User: How does a minibinder cover a patch of aromatic and aliphatic side chains while accommodating the charges around it? The target is a bacterial VWA domain-containing protein.

Target: MDTIYDDLLPSGAQIQGQQEGDVKYPYADKCPVVLLLDTSGSMSGKPIRELNEGLKVLLRELLNDPEAKQRVEVAVVTFGGSVKVIQDFKLPEDTKIPELQAGGSTPMGEAIEKGIELLAKRKKYLRQQGVNYYRPWLVLITDGYPTDMKKGDRTYNKVRNDLLQQVNGKHIIAWFFGTETADFNTLKDLHPQGLVFKLKEHRFKEIFKWLSASMSAVSKSTPGQKAGVPNPAKFSQDIISVEI

Starting binder: MSDVESGLSPDQQARLRRILARGAESDDDDELFFLAVELLDLFLSMDLPSYEQSDLVRRFKDEYGDLFAKAHDYFRSDDDDDDDDRDDDRDDDR

This is the structural model for those sequences.
């Protein structure tokens, strides 16, 4: 006989449910992002310092974005000598990434497979918790050649086939960034959509600012929410008026 | 400011106009996503100064974000195609 009145008292019940499960802000759709970061020996000196500074920029900008800070979950995997999971998926407020060190070989194939594995596990966990999510991102940043695979070998073919299945099956969006010394022939062959970008002068801050802006834009495009329409007249007028 | 002159050649300006014009016409989320990709590629190809607050850089970010937001279904997870349970799929090593 009391259930009818319990349905009329919703304000008291909301506090009870907030401590269940370990997904923060479960009403905000999540965007899992795994960063696969080359920390091989060629990254010594300025490149690894620039990478570390870019990560700080990324986290700061995500923390300052009201939508992204509750939605973007970052995992960090390094590959330099070995493949290491620096952190599993965490919101920016919970993220603590140590200063990355350069060294060793470039186990790129293993890093890619680890990234796919981590994303699959995170998606499964979010589904089990009833939390919605955007298509996750796999972001590779490298300055070199893979040392654990060559075009045509078994490891290479497995990595290539797994990326093809994941990307063309719309399970992930993969982004490959290479510095001027990266193996672009391999990167382009591995990526089914050819999303491989060249970075000038190890300017990792620009990549991480782009990632922040992209994740912010995705966070604002929740299903059923109409986002802003691109305004070509705004850009076209500015380009024309500042004729070189 | 002269930042635009240092960052955009005539070919780059024509490419930018094409991307934005096509973005205004399209309602295909895959096309809109790849237009945003082309805009990112154009941005990364420019010889821009490292000034973060140049008006051109800010406008690139705005247009890129608008294309991304308009491509909203491209970023939607498809739960029917998200069956990554390798414990139940015995063909993942093929």
């Amino acid at each position: 006989m009391d259930t009818i009145y319990d349905d009329l008292l919703p304000s008291g019940a909301q506090i009870q449910g907030q401590q269940e499960g370990d997904v923060k802000y479960p009403y905000a759709d999540k965007c899992p992002v795994v960063l696969l970061l080359d920390t091989s020996g060629s990254m010594s000196g300025k490149p690894i310092r620039e990478l570390n500074e870019g990560l700080k920029v990324l986290l700061r900008e995500l923390l300052n974005d009201p939508e992204a800070k509750q939605r973007v979950e970052v995992a960090v995997v390094t590959f330099g000598g070995s493949v290491k999971v620096i952190q599993d998926f965490k919101l920016p407020e919970d993220t603590k990434i140590p200063e990355l060190q350069a060294g060793g070989s470039t186990p790129m194939g293993e890093a890619i497979e680890k990234g796919i594995e981590l994303l699959a596990k995170r998606k499964k966990y979010l589904r089990q918790q009833g939390v919605n999510y955007y298509r996750p991102w796999l972001v590779l940043i490298t300055d070199g050649y893979p040392t654990d695979m060559k075009k045509g070998d078994r490891t290479y073919n497995k990595v290539r086939n797994d990326l093809l299945q994941q990307v063309n099956g719309k399970h992930i969006i993969a982004w490959f960034f290479g510095t001027e010394t990266a193996d672009f022939n391999t990167l382009k062959d591995l990526h089914p959509q050819g999303l491989v970008f060249k970075l000038k002068e190890h300017r990792f801050k620009e990549i991480f600012k782009w990632l922040s802006a992209s994740m912010s834009a995705v966070s604002k495009s929740t299903p059923g929410q109409k986002a802003g329409v691109p305004n070509p007249a705004k850009f076209s007028q500015d380009i024309i008026s500042v004729e070189i | 400011m002269s930042d635009v002159e240092s960052g955009l050649s005539p070919d780059q300006q024509a490419r930018l106009r094409r991307i934005l014009a096509r973005g205004a016409e399209s309602d295909d989320d895959d096309e809109l996503f790849f237009l945003a990709v082309e805009l990112l590629d154009l941005f990364l190809s420019m010889d821009l100064p490292s000034y973060e607050q140049s008006d051109l850089v800010r406008r690139f970010k705005d247009e890129y974000g608008d294309l991304f937001a308009k491509a909203h279904d491209y970023f939607r997870s498809d739960d029917d195609d998200d069956d990554d349970d390798r414990d139940d799929d015995r063909d993942d090593d093929r």

Advisor: It needs to shield the oily surface from water without burying unpaired charges. Here, binder Phe33, Val37, Leu40 and Leu44 on helix 2, with Tyr64 and Phe68 on helix 3, cover a patch including target Trp137, Trp175, Phe197 and Trp210. The binder has 94 residues, and every target residue discussed is numbered above 100. All structures and binding outcomes are computed, not measured.

User: Is Glu5Gln/Ala69Gly/Lys70Pro something I'd regret ordering?

Advisor: Probably; predicted binding gets far worse. In helix 3, Lys70 originally rests on target Pro230 and Ala69 grazes Ser221, while Glu5 has no lasting partner. The variant cannot be placed reliably, perhaps because adjacent glycine and proline disrupt the helix.

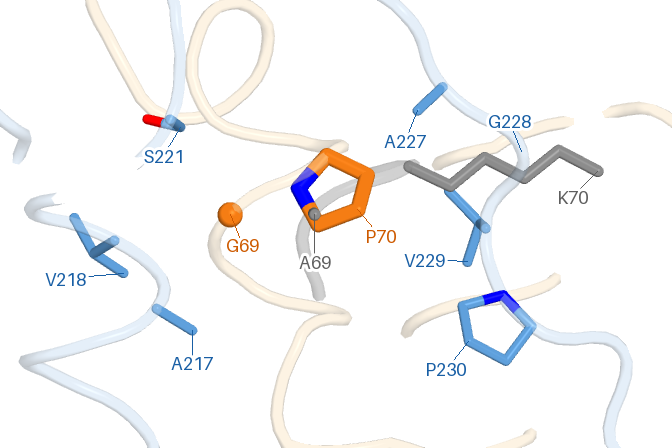
Lys70Pro and Ala69Gly near target Ser221 and Pro230, with old side chains gray, new ones orange and target residues blue. The close-ups each come from a single predicted structure, whose polar contacts are dashed; the text goes by what most predictions agree on, which may be fewer bonds.

User: Does Ser50Asp/Asp78Asn enhance binding?

Advisor: Yes, it enhances predicted binding. Loop residue 78, previously unengaged, now hydrogen-bonds to the backbone of target Gly169, plausibly because an amide can donate a hydrogen bond where a carboxylate cannot. Position 50 stays free, but the binder shifts and neither change is isolated. Both enter the working design.

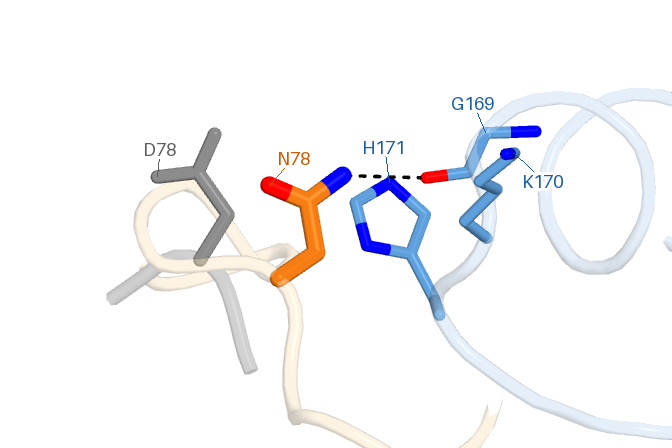
Asp78Asn beside target Gly169, Lys170 and His171.

User: Is Asp28Thr/Glu31Ile/Asp81Glu going to bind worse?

Advisor: Yes, far worse in the prediction, with no dependable binding arrangement. In the working design, Glu31 on helix 2 touches target Phe235, and loop Asp81 pairs with Lys123 and hydrogen-bonds to Tyr133 and His171; Asp28 is free. Glutamate keeps the charge at 81 but may overreach those partners.

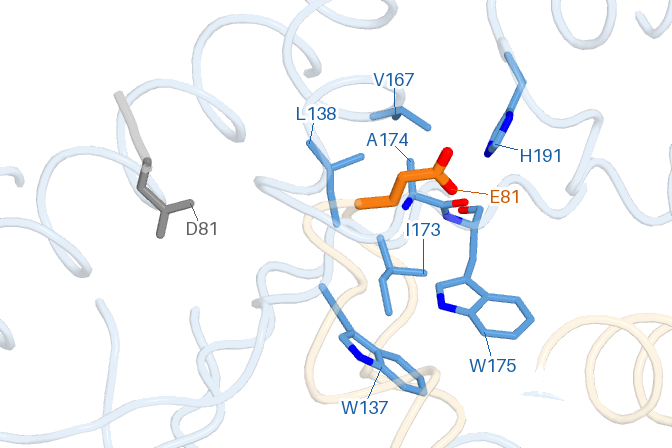
Asp81Glu, overlaid on the earlier pose, with target Trp137, Ile173 and Trp175.

User: Tell me whether Phe68Leu/Ser77Asn affects binding.

Advisor: It doesn't appear to in the prediction, so neither change is kept. Leu68 retains target Ser214 and Ala217 but loses Trp137, Trp175 and Val218, while loop residue 77 stays on Tyr133. Leucine's hydrophobicity, and binder His72 settling against Ser221, may cushion the loss.

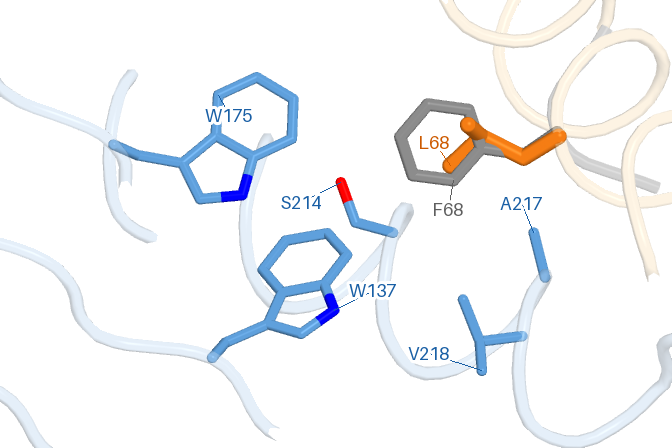
Phe68Leu among target Trp137, Trp175 and Ser214.

User: Does Asp28Glu/Glu31Met/Asp81Thr weaken or strengthen binding?

Advisor: It greatly weakens predicted binding. Residue 28 remains free, Met31 loses target Phe235, and neutral Thr81 gives up aspartate's salt bridge and hydrogen bonds. The binder also moves, taking Phe75 off Trp137, so the damage may be distributed.

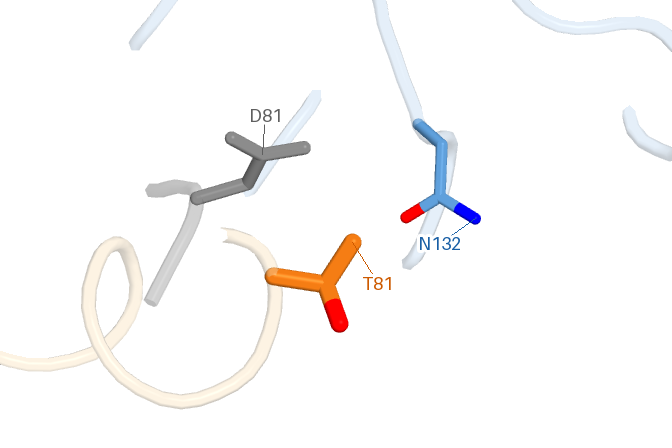
Asp81Thr near target Asn132, with the old binder overlaid on the new pose.

User: Does Phe33Val/Asp83Leu reduce affinity?

Advisor: Yes, predicted affinity drops sharply, and no convincing complex forms. Phe33 normally covers target Ile173, Trp175 and Leu195, whereas loop Asp83 has no partner. Valine is probably too short to replace the ring, though an exposed Leu83 could also hurt.

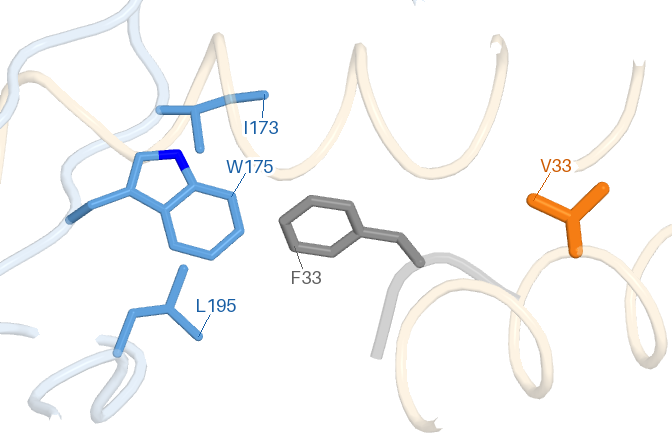
Phe33Val, overlaid on the earlier pose, with target Ile173, Trp175 and Leu195.

User: Would I regret ordering Glu31Met/Leu44Asp/Phe68Ala?

Advisor: Probably; modelled binding is far worse and the placement uncertain. Beforehand, Glu31 meets target Phe235, Leu44 lies against Phe197 and Ile207, and Phe68 reaches Trp137 and Trp175. Aspartate likely puts charge on an oily surface while alanine leaves a cavity.

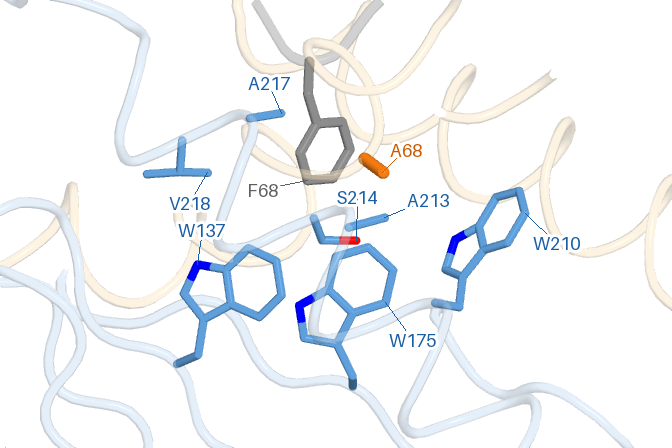
Phe68Ala, overlaid on the earlier pose, with target Trp137, Trp175 and Ser214.

User: Does Tyr64Ile/His72Gly/Asn78Asp enhance binding?

Advisor: No, predicted binding is essentially unaltered, and the working design stays. Ile64 still touches target Trp210 but lacks tyrosine's hydrogen bonds to it and Ser214. Loop residue 72 remains peripheral, and Asp78 trades Gly169 for Lys170. New salt bridges, from binder Glu52 to Lys205 and Asp79 to Lys123, may compensate.

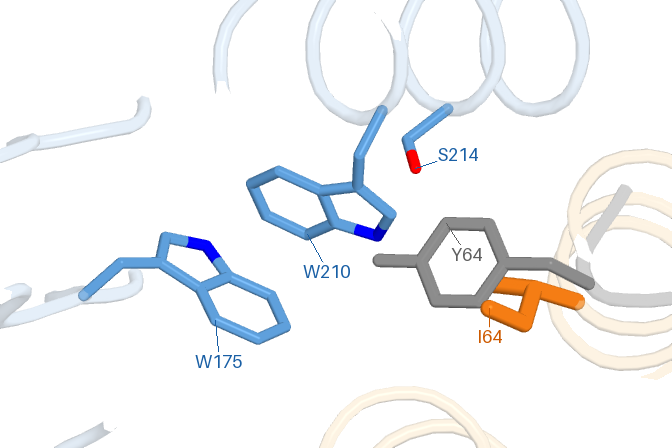
Tyr64Ile beside target Trp175, Trp210 and Ser214.

User: Is Glu38Asp/Phe60His/Phe75Val going to bind worse?

Advisor: Yes, it is predicted to be much worse, with no reliable fit. Glu38 has no steady partner, but Phe60 on helix 3 contacts target Trp210, and loop Phe75 nestles against Trp137, Ile173 and Val218 while pairing backbones with Arg135. Polar histidine and smaller valine probably cover these surfaces poorly.

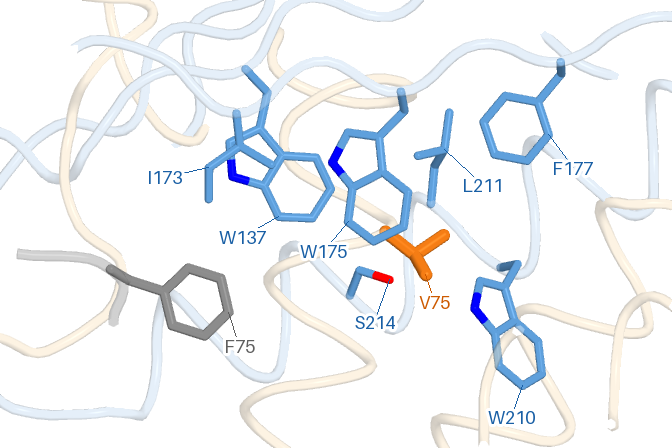
Phe75Val, overlaid on the earlier pose, with target Trp137, Ile173 and Trp175.

User: Tell me whether Leu39Val/Asn78Asp affects binding.

Advisor: It seems to: predicted binding weakens. Asp78 again loses the hydrogen bond to target Gly169, in this step without new salt bridges elsewhere. Position 39 makes no steady contact either way, though valine could destabilize helix 2.

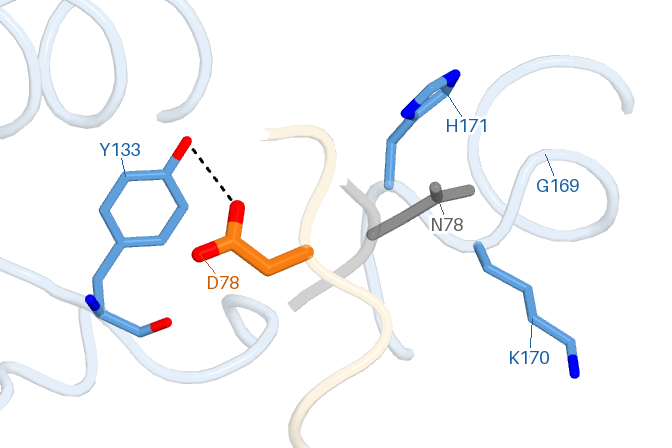
Asn78Asp near target Tyr133, Gly169 and Lys170.

User: Does Gln53Arg/Val57Met/Arg58Asp weaken or strengthen binding?

Advisor: It strengthens predicted binding, and all three changes are kept. These helix 3 positions start unengaged. Arg53 now forms a salt bridge with target Glu206, despite lying against positive Arg203, which binder Asp50 now pairs with. Met57 brushes Glu206 and Trp210, and Asp58 stays free. The complementary charges plausibly outweigh Tyr64's lost hydrogen bond to Ser214.

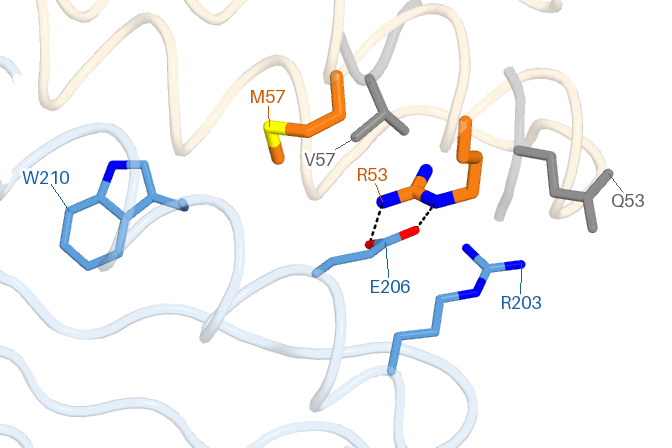
Gln53Arg and Val57Met near target Arg203, Glu206 and Trp210, with the old binder overlaid on the new pose.

User: Does Phe34Met/Ser54Ala reduce affinity?

Advisor: Yes, computed affinity falls steeply. Local contacts don't explain it: residue 34 still touches target Leu195, and residue 54 still skims Lys209. The binder shifts, however, and losing Tyr64's packing against Trp210 may contribute.

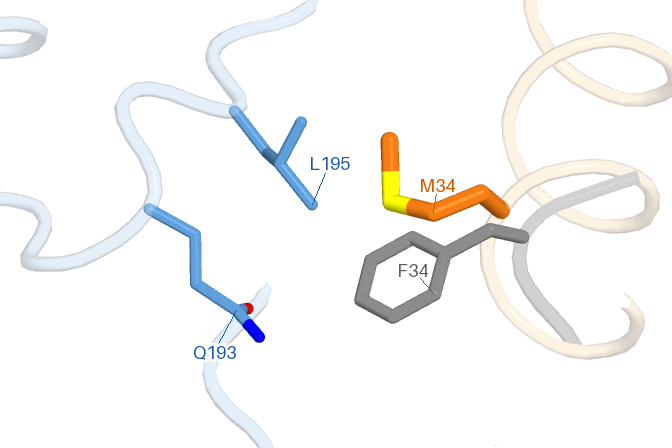
Phe34Met beside target Gln193 and Leu195.

User: Is Asp30Glu/Glu38Asp/Phe68Glu an order I'd regret?

Advisor: Probably; expected binding is far worse. The helix 2 positions lack steady contacts before and after. Glu68 gains a hydrogen bond to target Ser214 but loses Trp137, likely a poor return for bringing charge into a hydrophobic site.

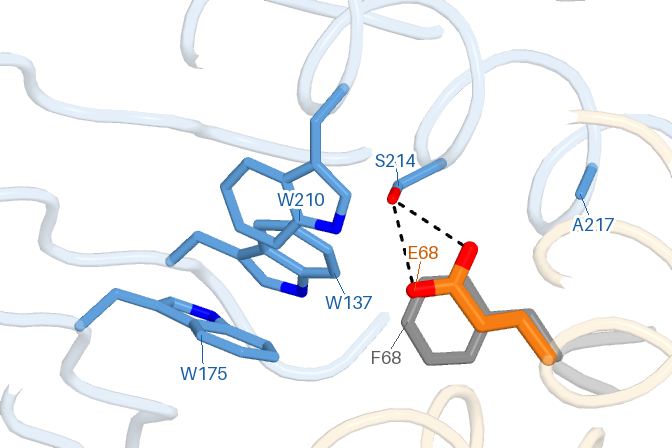
Phe68Glu among target Trp137, Trp175 and Ser214.

User: Does Ser54Asp/Lys61Leu/Ser77Ala enhance binding?

Advisor: Yes, modelled binding improves, and this becomes the working design. On helix 3, Leu61 keeps lysine's contact with target Ala213 and adds Trp210, plausibly extending the hydrophobic cover. Ala77 stays on Tyr133, and Asp54 leaves Lys209. Binder Phe60 also regains Trp210, and Tyr64 its hydrogen bond to Ser214, so no single change earns the credit.

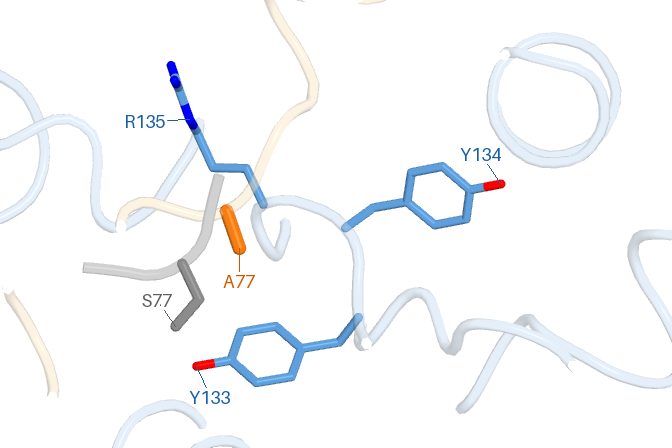
Ser77Ala beside target Tyr133, Tyr134 and Arg135.

User: Is Asp41Gly/Phe68Glu going to bind worse?

Advisor: Yes, far worse by prediction, without a trustworthy docked position. Asp41 ordinarily rests on target Phe197, and Phe68 on Trp137, Trp175 and Ser214. Charge at 68 is again suspect, and glycine may also loosen helix 2.

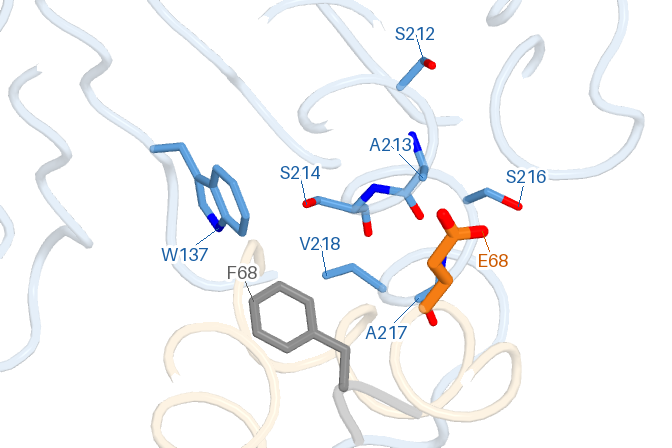
Phe68Glu, overlaid on the earlier pose, with target Trp137, Ser214 and Val218.

User: Tell me whether Phe33Tyr/Arg53His/Asn78Thr affects binding.

Advisor: It seems to: computed binding weakens. Tyr33 keeps target Ile173 and Trp175 but loses Leu195. His53 offers Glu206 a hydrogen bond instead of a salt bridge, binder Asp50 parts from Arg203, and Thr78 keeps Lys170 but loses Gly169. These losses may add up.

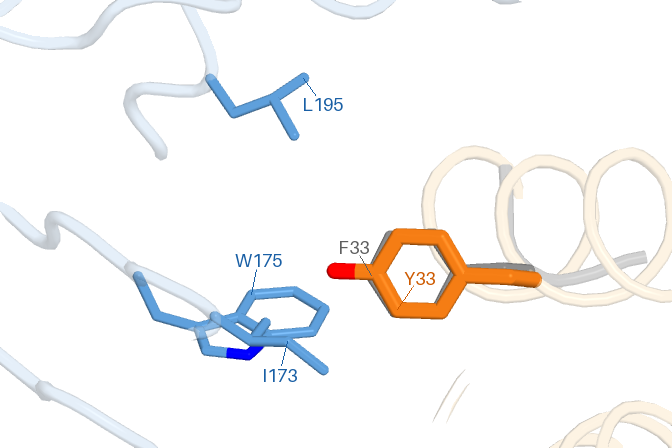
Phe33Tyr against target Ile173, Trp175 and Leu195.

User: Does Phe34Leu/Arg53Gln/Asp82Glu weaken or strengthen binding?

Advisor: It weakens predicted binding severely. Leu34 loses a light touch on target Gln193 and Leu195, neutral Gln53 lets go of Glu206, and loop Glu82 only grazes Arg127, aspartate's salt-bridge partner. Binder Asp50 also loses Arg203, so broken charge pairing is a likely cause.

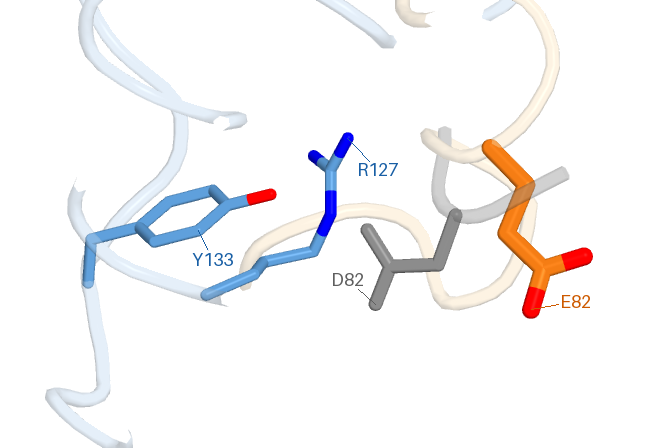
Asp82Glu near target Arg127 and Tyr133.

User: Which design comes out best?

Advisor: The one carrying Ser50Asp/Gln53Arg/Ser54Asp/Val57Met/Arg58Asp/Lys61Leu/Ser77Ala/Asp78Asn. It is predicted to bind far better than the start, with a confidently modelled interface.

Its sequence: MSDVESGLSPDQQARLRRILARGAESDDDDELFFLAVELLDLFLSMDLPDYERDDLMDRFLDEYGDLFAKAHDYFRANDDDDDDDRDDDRDDDR

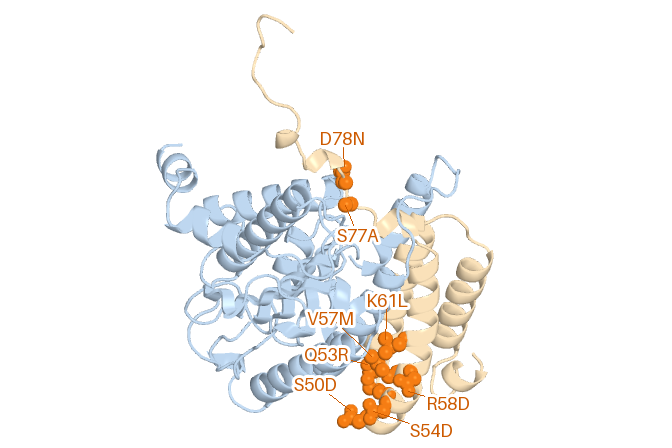
The final complex, with the target pale blue, the binder pale orange and changed side chains as orange spheres.

User: What does this target want from a binder?

Advisor: The predictions favor a hydrophobic center: binder Phe33, Val37, Leu40 and Leu44 across target Trp175, Leu195 and Phe197; Phe60, Leu61 and Tyr64 around Trp210; Phe68 on Trp137; and Phe75 on Ile173. Leucine at 68 and isoleucine at 64 appear tolerable in the combinations tried.

At the rim, they favor matched polar partners: binder Asp50 with Arg203, Arg53 with Glu206, Asp82 with Arg127, and Asn78 with the Gly169 backbone.

They disfavor charge at 44 or 68, small side chains replacing the central rings, glycine or proline within the contacting helices, and replacements at 34 or at 31 and 81 together. Since every step combines changes, these preferences for individual positions remain inferences.